# Tuning an antibody against a DUF3168 protein

The starting design was an antibody Fv modelled against a DUF3168 domain-containing protein from Burkholderiales. Its heavy chain lay mostly across target loops, and its light chain against a helix.

Target sequence: MASAESVTYGALKALAGGRVYPDVAPASPVKPYIVYQSVGGTDETTFDGADTLQNSRMQVSVWSISRSEAASIIKQVRAALTAEPVQGVPIGAPVSVYEDDTKLYGSQQDFSIWYQE

Starting design: VH: EVQLQESGPSLVKPSQTLSLTCSVTGDLRAVPRLSWIRKFPGNKLEYMGYILYDGDTNYHPSLKSRISITRDTSKNQHYLQLSSVTTEDTATYYCANGLGEYWGEGTLVTVSA VL: DIVLTQSPATLSVTPGDSVSLSCRASQSVIDDLHWYQQKSHESPRLLIKYVDVLESGIPSRFSGSGSGTDFTLSINSVETEDFGMYFCQQKLVKPYTFGGGTKLEIK

Here is the predicted structure of the unmutated complex.
Amino acid sequence: MASAESVTYGALKALAGGRVYPDVAPASPVKPYIVYQSVGGTDETTFDGADTLQNSRMQVSVWSISRSEAASIIKQVRAALTAEPVQGVPIGAPVSVYEDDTKLYGSQQDFSIWYQE
Amino acid sequence: EVQLQESGPSLVKPSQTLSLTCSVTGDLRAVPRLSWIRKFPGNKLEYMGYILYDGDTNYHPSLKSRISITRDTSKNQHYLQLSSVTTEDTATYYCANGLGEYWGEGTLVTVSA
Amino acid sequence: DIVLTQSPATLSVTPGDSVSLSCRASQSVIDDLHWYQQKSHESPRLLIKYVDVLESGIPSRFSGSGSGTDFTLSINSVETEDFGMYFCQQKLVKPYTFGGGTKLEIK
Repeated sequence: MASAESVTYGALKALAGGRVYPDVAPASPVKPYIVYQSVGGTDETTFDGADTLQNSRMQVSVWSISRSEAASIIKQVRAALTAEPVQGVPIGAPVSVYEDDTKLYGSQQDFSIWYQE
Repeated sequence: EVQLQESGPSLVKPSQTLSLTCSVTGDLRAVPRLSWIRKFPGNKLEYMGYILYDGDTNYHPSLKSRISITRDTSKNQHYLQLSSVTTEDTATYYCANGLGEYWGEGTLVTVSA
Repeated sequence: DIVLTQSPATLSVTPGDSVSLSCRASQSVIDDLHWYQQKSHESPRLLIKYVDVLESGIPSRFSGSGSGTDFTLSINSVETEDFGMYFCQQKLVKPYTFGGGTKLEIK
């Protein structure tokens, strides 16, 4: 049984040394790390109902003490999610952010991910 | 902070299976991916493969028929098995975390009759 | 397999000299190129990740540059503790590969 999260994790799980987390990182995470979460999507349910093709807008965030490192790792994320088997579609360009609370640089990019329940 | 330590026999006969252990202590969250790397005489490094915390592995294609990387989560240990060794498998064997931030001390394994 | 060719194979220098070590990839590795140092009887030590990101605790005299297929590790004013082997590694395309290494030795 697939979900957008399981498909995304399967593609990303070796990146950032394997430090890939759904929704939120653990407390005091080892850097760098990746967080992914669904931030929307479209339901493409077919009339026949046996197989339901679904879409999710998946936001992937790379966090690091280095802006350049975050930028480099998000390129690996893009390569992994656009390749087989996921064949996701990037939405927009990566966005650079800085989080005052954690003192970390982030690089974030959304992907359109198709999956079958 | 993480420590990695390789252990196993230093001498293996040709055709036998090389078996090594990597023990991990400290902050295990730094090591969700564990890699095995070897250094041949002459300073040539080879990335042998890795194992993720969920058990999935990736192996160097030239080793795929002979290599097995496994783990025991209850002991925080990872294992390398390389079957049918020849003298060309003589090397120093290292374990390292996924980004190479932490390495074990390495263990020399000699394959000799 | 991506072949990483390091040159020169050996570089003999006097402490205080500045040096550059080359790593050339047989095809683009974009910026997934990393540098390690290995001194005699020690394990490899990560120096630089993703071409130009200095690992924590590495002296600022080390720097990296390049992109695509051509990469350089620079050491500004070599110190006696810097002698040893230097390896580049790519982690874009499996199997991950290392360069053949450059030995930095005292003249």

Numbering is sequential along each chain. Heavy-chain D54 and D56 formed salt bridges with target K13, and heavy-chain E101 with target R19, while heavy-chain P32 and L99 covered the loop spanning target A16 to R19. Light-chain Y50 rested on the helix, where light-chain K49 and D31 paired with target E69 and K75, respectively. All structures and binding effects here came from computation, not measurement.

## Heavy-chain Y53→L / light-chain V53→T

Heavy-chain Y53 packed against and hydrogen-bonded to target Y9, while light-chain V53 touched target S68 and E69. Replacing both was predicted to strengthen binding, and this mutant became the best design so far. The leucine made no lasting contact, but the threonine hydrogen-bonded to S68 and still touched E69, and light-chain I30 reached target K75. Adding a hydroxyl at valine's size probably suited this polar patch, though neither replacement was tested alone.

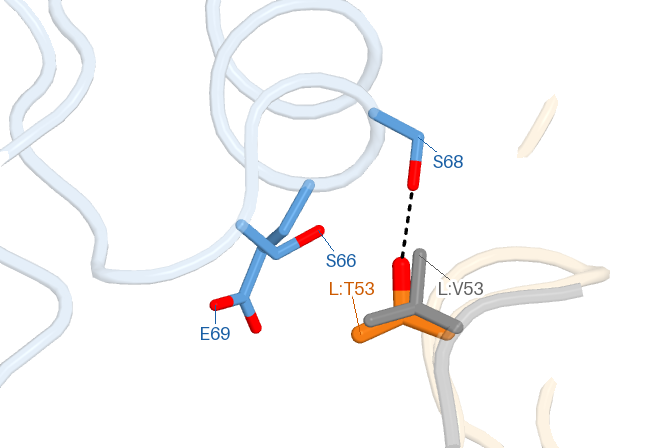
Light-chain V53→T, with the old side chain gray, the new one orange, and target S66, S68 and E69 blue. Only one of the repeated predictions is pictured each time, with dashes for its possible hydrogen bonds; the text counts only contacts that most of the models share.

## Heavy-chain R33→S / E101→H

Heavy-chain R33 hydrogen-bonded to the backbone of target A14, and E101 paired with target R19. Predicted binding weakened sharply, and the mutant could not be placed reliably on the target. Histidine lacks glutamate's negative charge, so a lost salt bridge was a plausible cause.

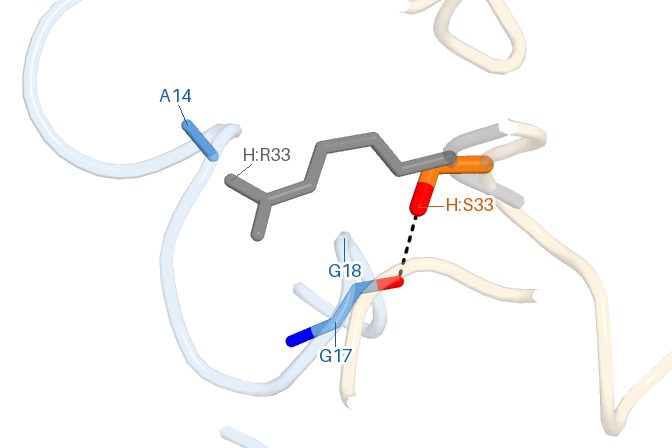
Heavy-chain R33→S beside target A14, G17 and G18.

## Light-chain T53→L

Leucine replaced the threonine that bonded to target S68 and touched E69. This was predicted to weaken binding, so threonine stayed. Leucine touched both target residues but could not form the hydrogen bond, suggesting that polarity served better here than hydrophobic bulk.

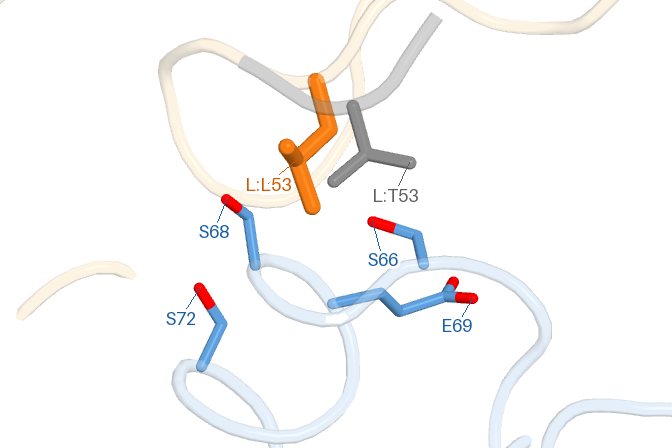
Light-chain T53→L with target S66, S68, E69 and S72.

## Heavy-chain G98→N / light-chain D32→N

Heavy-chain G98 grazed target G17, and light-chain D32 lay against target Q76. Together the asparagines were predicted to weaken binding greatly. No dependable complex emerged to explain why, though CDR-H3 may have needed glycine's small size or flexibility.

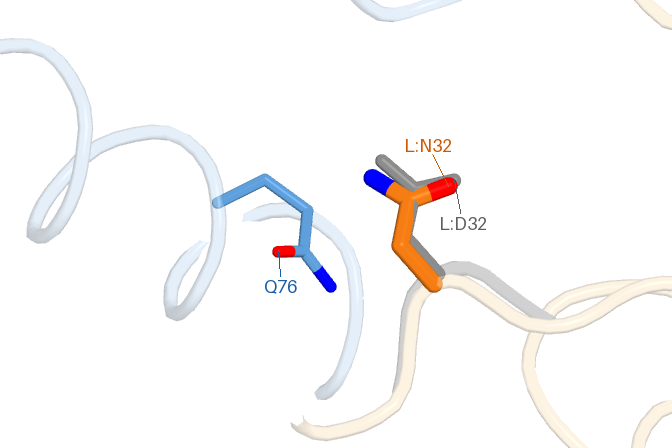
Light-chain D32→N near target Q76, overlaid on the earlier design's pose.

## Heavy-chain L99→W / light-chain D32→Y

Aromatic rings replaced heavy-chain L99, which nestled against target A16, G17 and P32, and light-chain D32, which touched target Q76. Modelled binding became much weaker, with no trustworthy placement. Either ring could have crowded the interface.

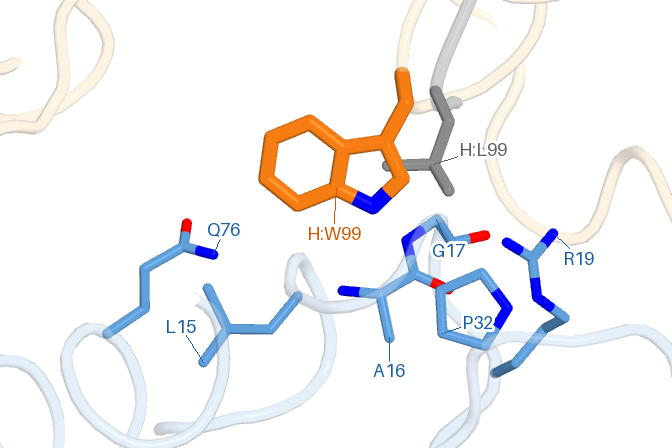
Heavy-chain L99→W among target residues including A16, G17 and P32.

## Heavy-chain E101→R / light-chain D31→Q

Both original acids formed salt bridges, heavy-chain E101 with target R19 and light-chain D31 with target K75. Their replacement was predicted to weaken binding severely. The resulting geometry was uncertain, but neither new side chain could keep its salt bridge, and arginine may also have repelled R19.

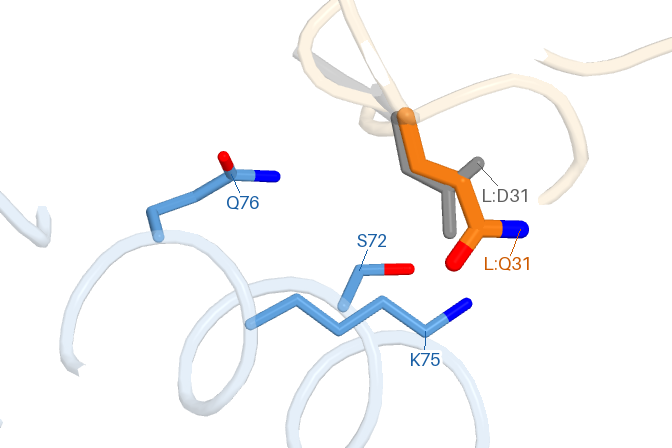
Light-chain D31→Q near target S72, K75 and Q76, overlaid on the earlier design's pose.

## Heavy-chain E101→I

This mutant changed only the glutamate paired with target R19. That sufficed to weaken predicted binding greatly and leave the antibody without a reliable position. The acid probably acted as an anchor, and its loss could also account for the earlier histidine and arginine results.

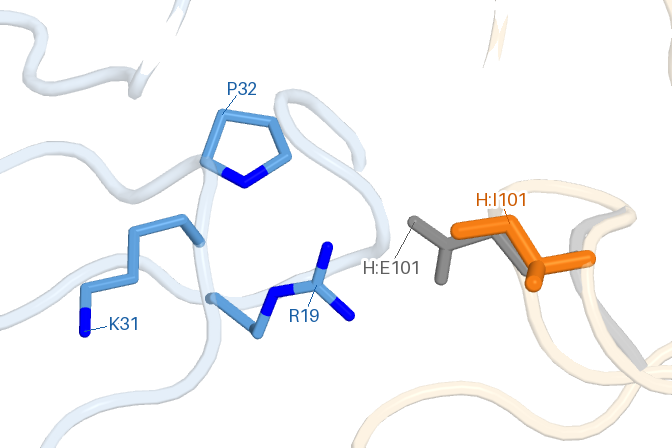
Heavy-chain E101→I near target R19, K31 and P32, overlaid on the earlier design's pose.

## Light-chain K94→P

Light-chain K94, in CDR-L3, had no persistent contact with the target. Proline was predicted to strengthen binding and joined the best design so far. It made no steady contact either, but target Q76 gained a hydrogen bond from the light-chain I30 backbone and packing from light-chain Y50. Because proline restricts the backbone, it may have helped indirectly by settling the neighboring loops.

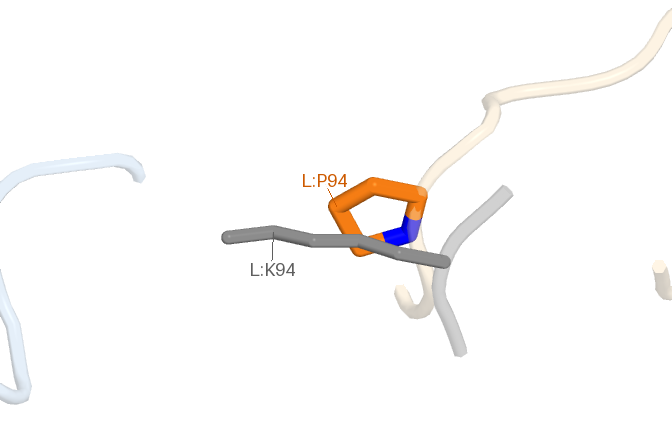
Light-chain K94→P, with no target residue close enough to draw.

## Heavy-chain D27→F / L99→Q

Heavy-chain D27 only brushed target V30, whereas L99 sat against target A16, G17 and P32. The pair of replacements weakened computed binding substantially, and no credible arrangement was found. Polar glutamine was probably a poor match for that largely nonpolar patch, although the phenylalanine may have contributed.

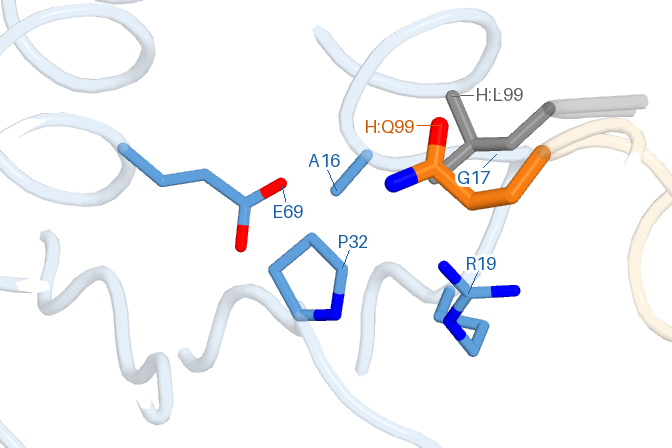
Heavy-chain L99→Q with target residues including A16, G17 and P32.

## Heavy-chain P32→D / Y50→T

Heavy-chain P32 rested on target G18 and R19, and heavy-chain Y50 skimmed target A14. Binding was predicted to weaken greatly. The aspartate kept G18 and hydrogen-bonded to target Y21 but stopped packing against R19, while the threonine held no contact. Light-chain hydrogen bonds from I30 to target Q76 and from D52 to target S68 also vanished. The new bond apparently could not offset the wider disruption.

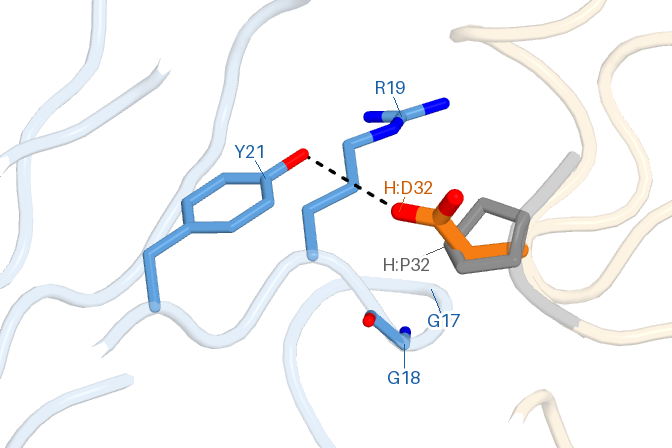
Heavy-chain P32→D beside target G17, G18, R19 and Y21.

## Heavy-chain R29→Y / L99→T

Heavy-chain R29 touched target P26 and bonded to the backbone of target A27 and S28, while L99 covered target A16, G17 and P32. Predicted binding was far weaker in this mutant. Tyrosine found no steady partner, threonine only grazed the target, and the salt bridge from heavy-chain E101 to target R19 disappeared. Leucine's packing may have helped hold that nearby glutamate in place.

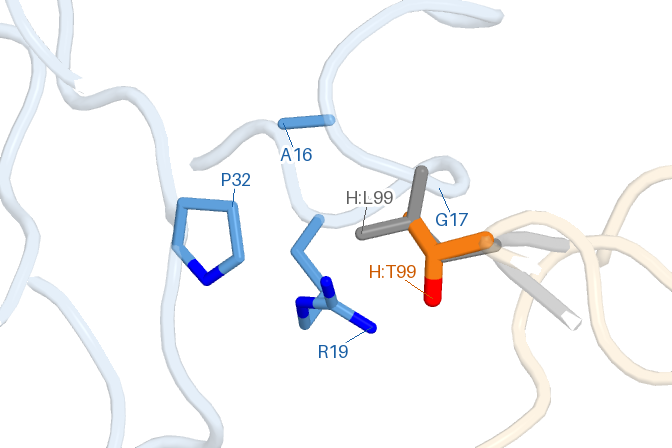
Heavy-chain L99→T with target A16, G17, R19 and P32.

## Heavy-chain L52→A / E101→D

Both replacements shortened a contacting side chain: heavy-chain L52 lay against target K13, and E101 paired with target R19. They were predicted to weaken binding markedly, leaving no well-defined complex. Aspartate kept the charge, so reach may also have mattered, but the loss of leucine's packing was another possible explanation.

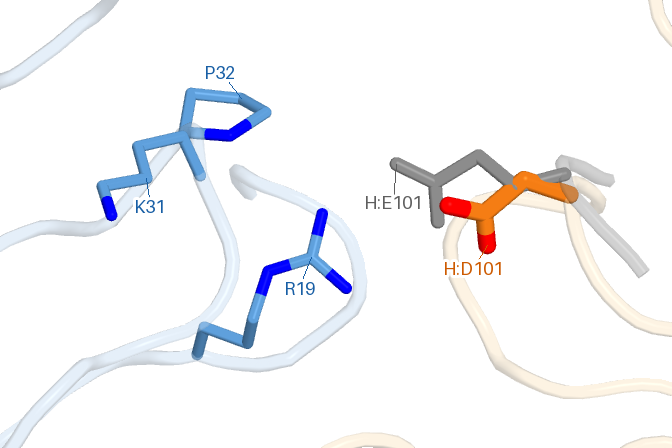
Heavy-chain E101→D near target R19, K31 and P32.

## Heavy-chain R33→M / L53→F

Heavy-chain R33 bonded to the target A14 backbone and touched target G17, while L53 had no stable contact. This combination strengthened predicted binding and became the best design so far. Methionine kept the G17 contact, and phenylalanine just reached target Y9. Heavy-chain Y50 now packed against target A14, and heavy-chain D54 traded its salt bridge with target K13 for a hydrogen bond to Y9. Heavy-chain D56 lost its packing against K13, and light-chain I30 its bond to target Q76. The gain probably reflected an overall refitting and could not be assigned to either replacement.

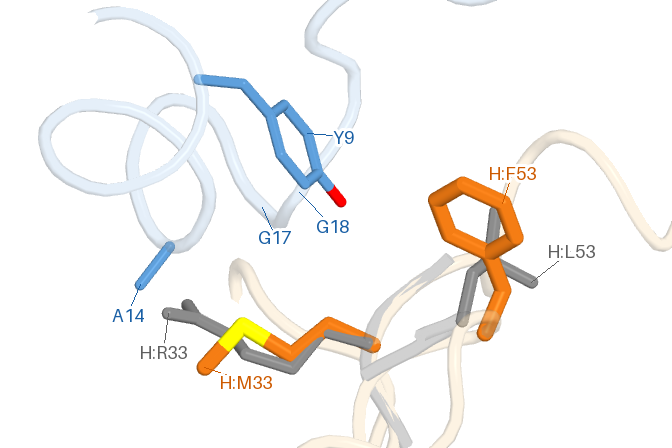
Heavy-chain R33→M / L53→F with target Y9, A14, G17 and G18.

## Heavy-chain N97→R / light-chain Y50→F

Heavy-chain N97 lightly touched target R19, and light-chain Y50 spanned target E69, S72, I73 and Q76. The prediction was a large weakening of binding. Phenylalanine preserved the helix contacts, but arginine put a positive charge beside R19, which lost its hydrogen bond with the heavy-chain A30 backbone. Contacts with target A16 and S28 went too. Repulsion seemed the likelier cause, though it was not isolated.

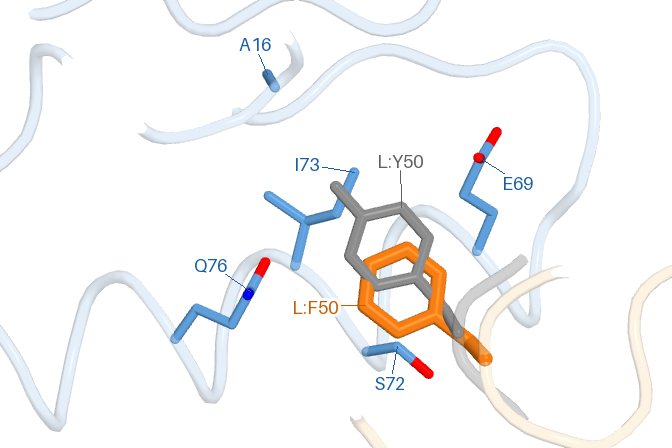
Light-chain Y50→F with target A16, E69, S72, I73 and Q76.

## Heavy-chain R29→S / M33→R

Heavy-chain R29 held the backbone of target A27 and S28, and M33 touched target G17. These replacements were predicted to weaken binding and were not kept. Serine merely brushed target R19, Y21 and V30. With arginine restored, the bond to target A14 and the bridge from heavy-chain D54 to target K13 returned, while the newer heavy-chain Y50 and D54 contacts disappeared. Either serine's short reach or this reversal could have been responsible.

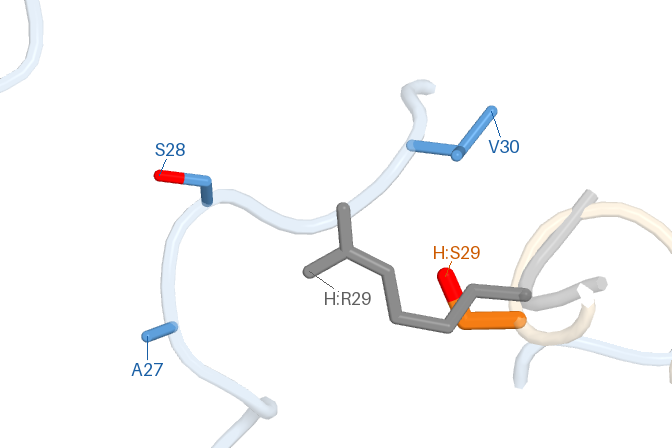
Heavy-chain R29→S near target A27, S28 and V30.

## The final design

The overall best design carried heavy-chain R33→M / Y53→F and light-chain V53→T / K94→P. Together these were predicted to strengthen binding greatly over the start, and the modelled interface was well defined.

Final design: VH: EVQLQESGPSLVKPSQTLSLTCSVTGDLRAVPMLSWIRKFPGNKLEYMGYILFDGDTNYHPSLKSRISITRDTSKNQHYLQLSSVTTEDTATYYCANGLGEYWGEGTLVTVSA VL: DIVLTQSPATLSVTPGDSVSLSCRASQSVIDDLHWYQQKSHESPRLLIKYVDTLESGIPSRFSGSGSGTDFTLSINSVETEDFGMYFCQQKLVPPYTFGGGTKLEIK

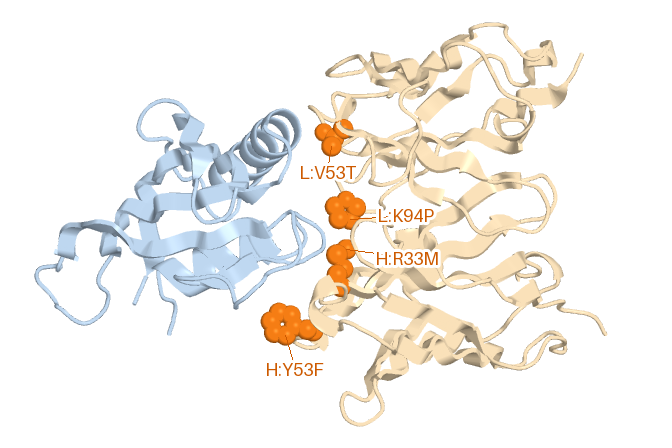
The final complex, with the target pale blue, the antibody pale orange, and side chains differing from the start as orange spheres.

## What this target wanted

At the target's loops, the predictions most clearly favored glutamate at heavy-chain 101, facing target R19. Paired replacements also pointed to a medium-sized hydrophobic residue at heavy-chain 99, proline at 32, and an arginine at 29 long enough to reach the target backbone. Heavy-chain M33 and F53 were favored together, with L52 and D56 holding target K13.

Along the helix, the favored designs kept an aromatic ring at light-chain 50 and opposite charges facing target E69 and K75. Small, polar threonine was preferred to leucine at light-chain 53, although light-chain D52 supplied the bond to target S68 in the final model. Proline at light-chain 94 helped without steady target contact.

The predictions argued against removing the acid facing target R19 and, less directly, against shortening it, placing positive charge nearby, or putting a bulky or polar side chain at heavy-chain 99.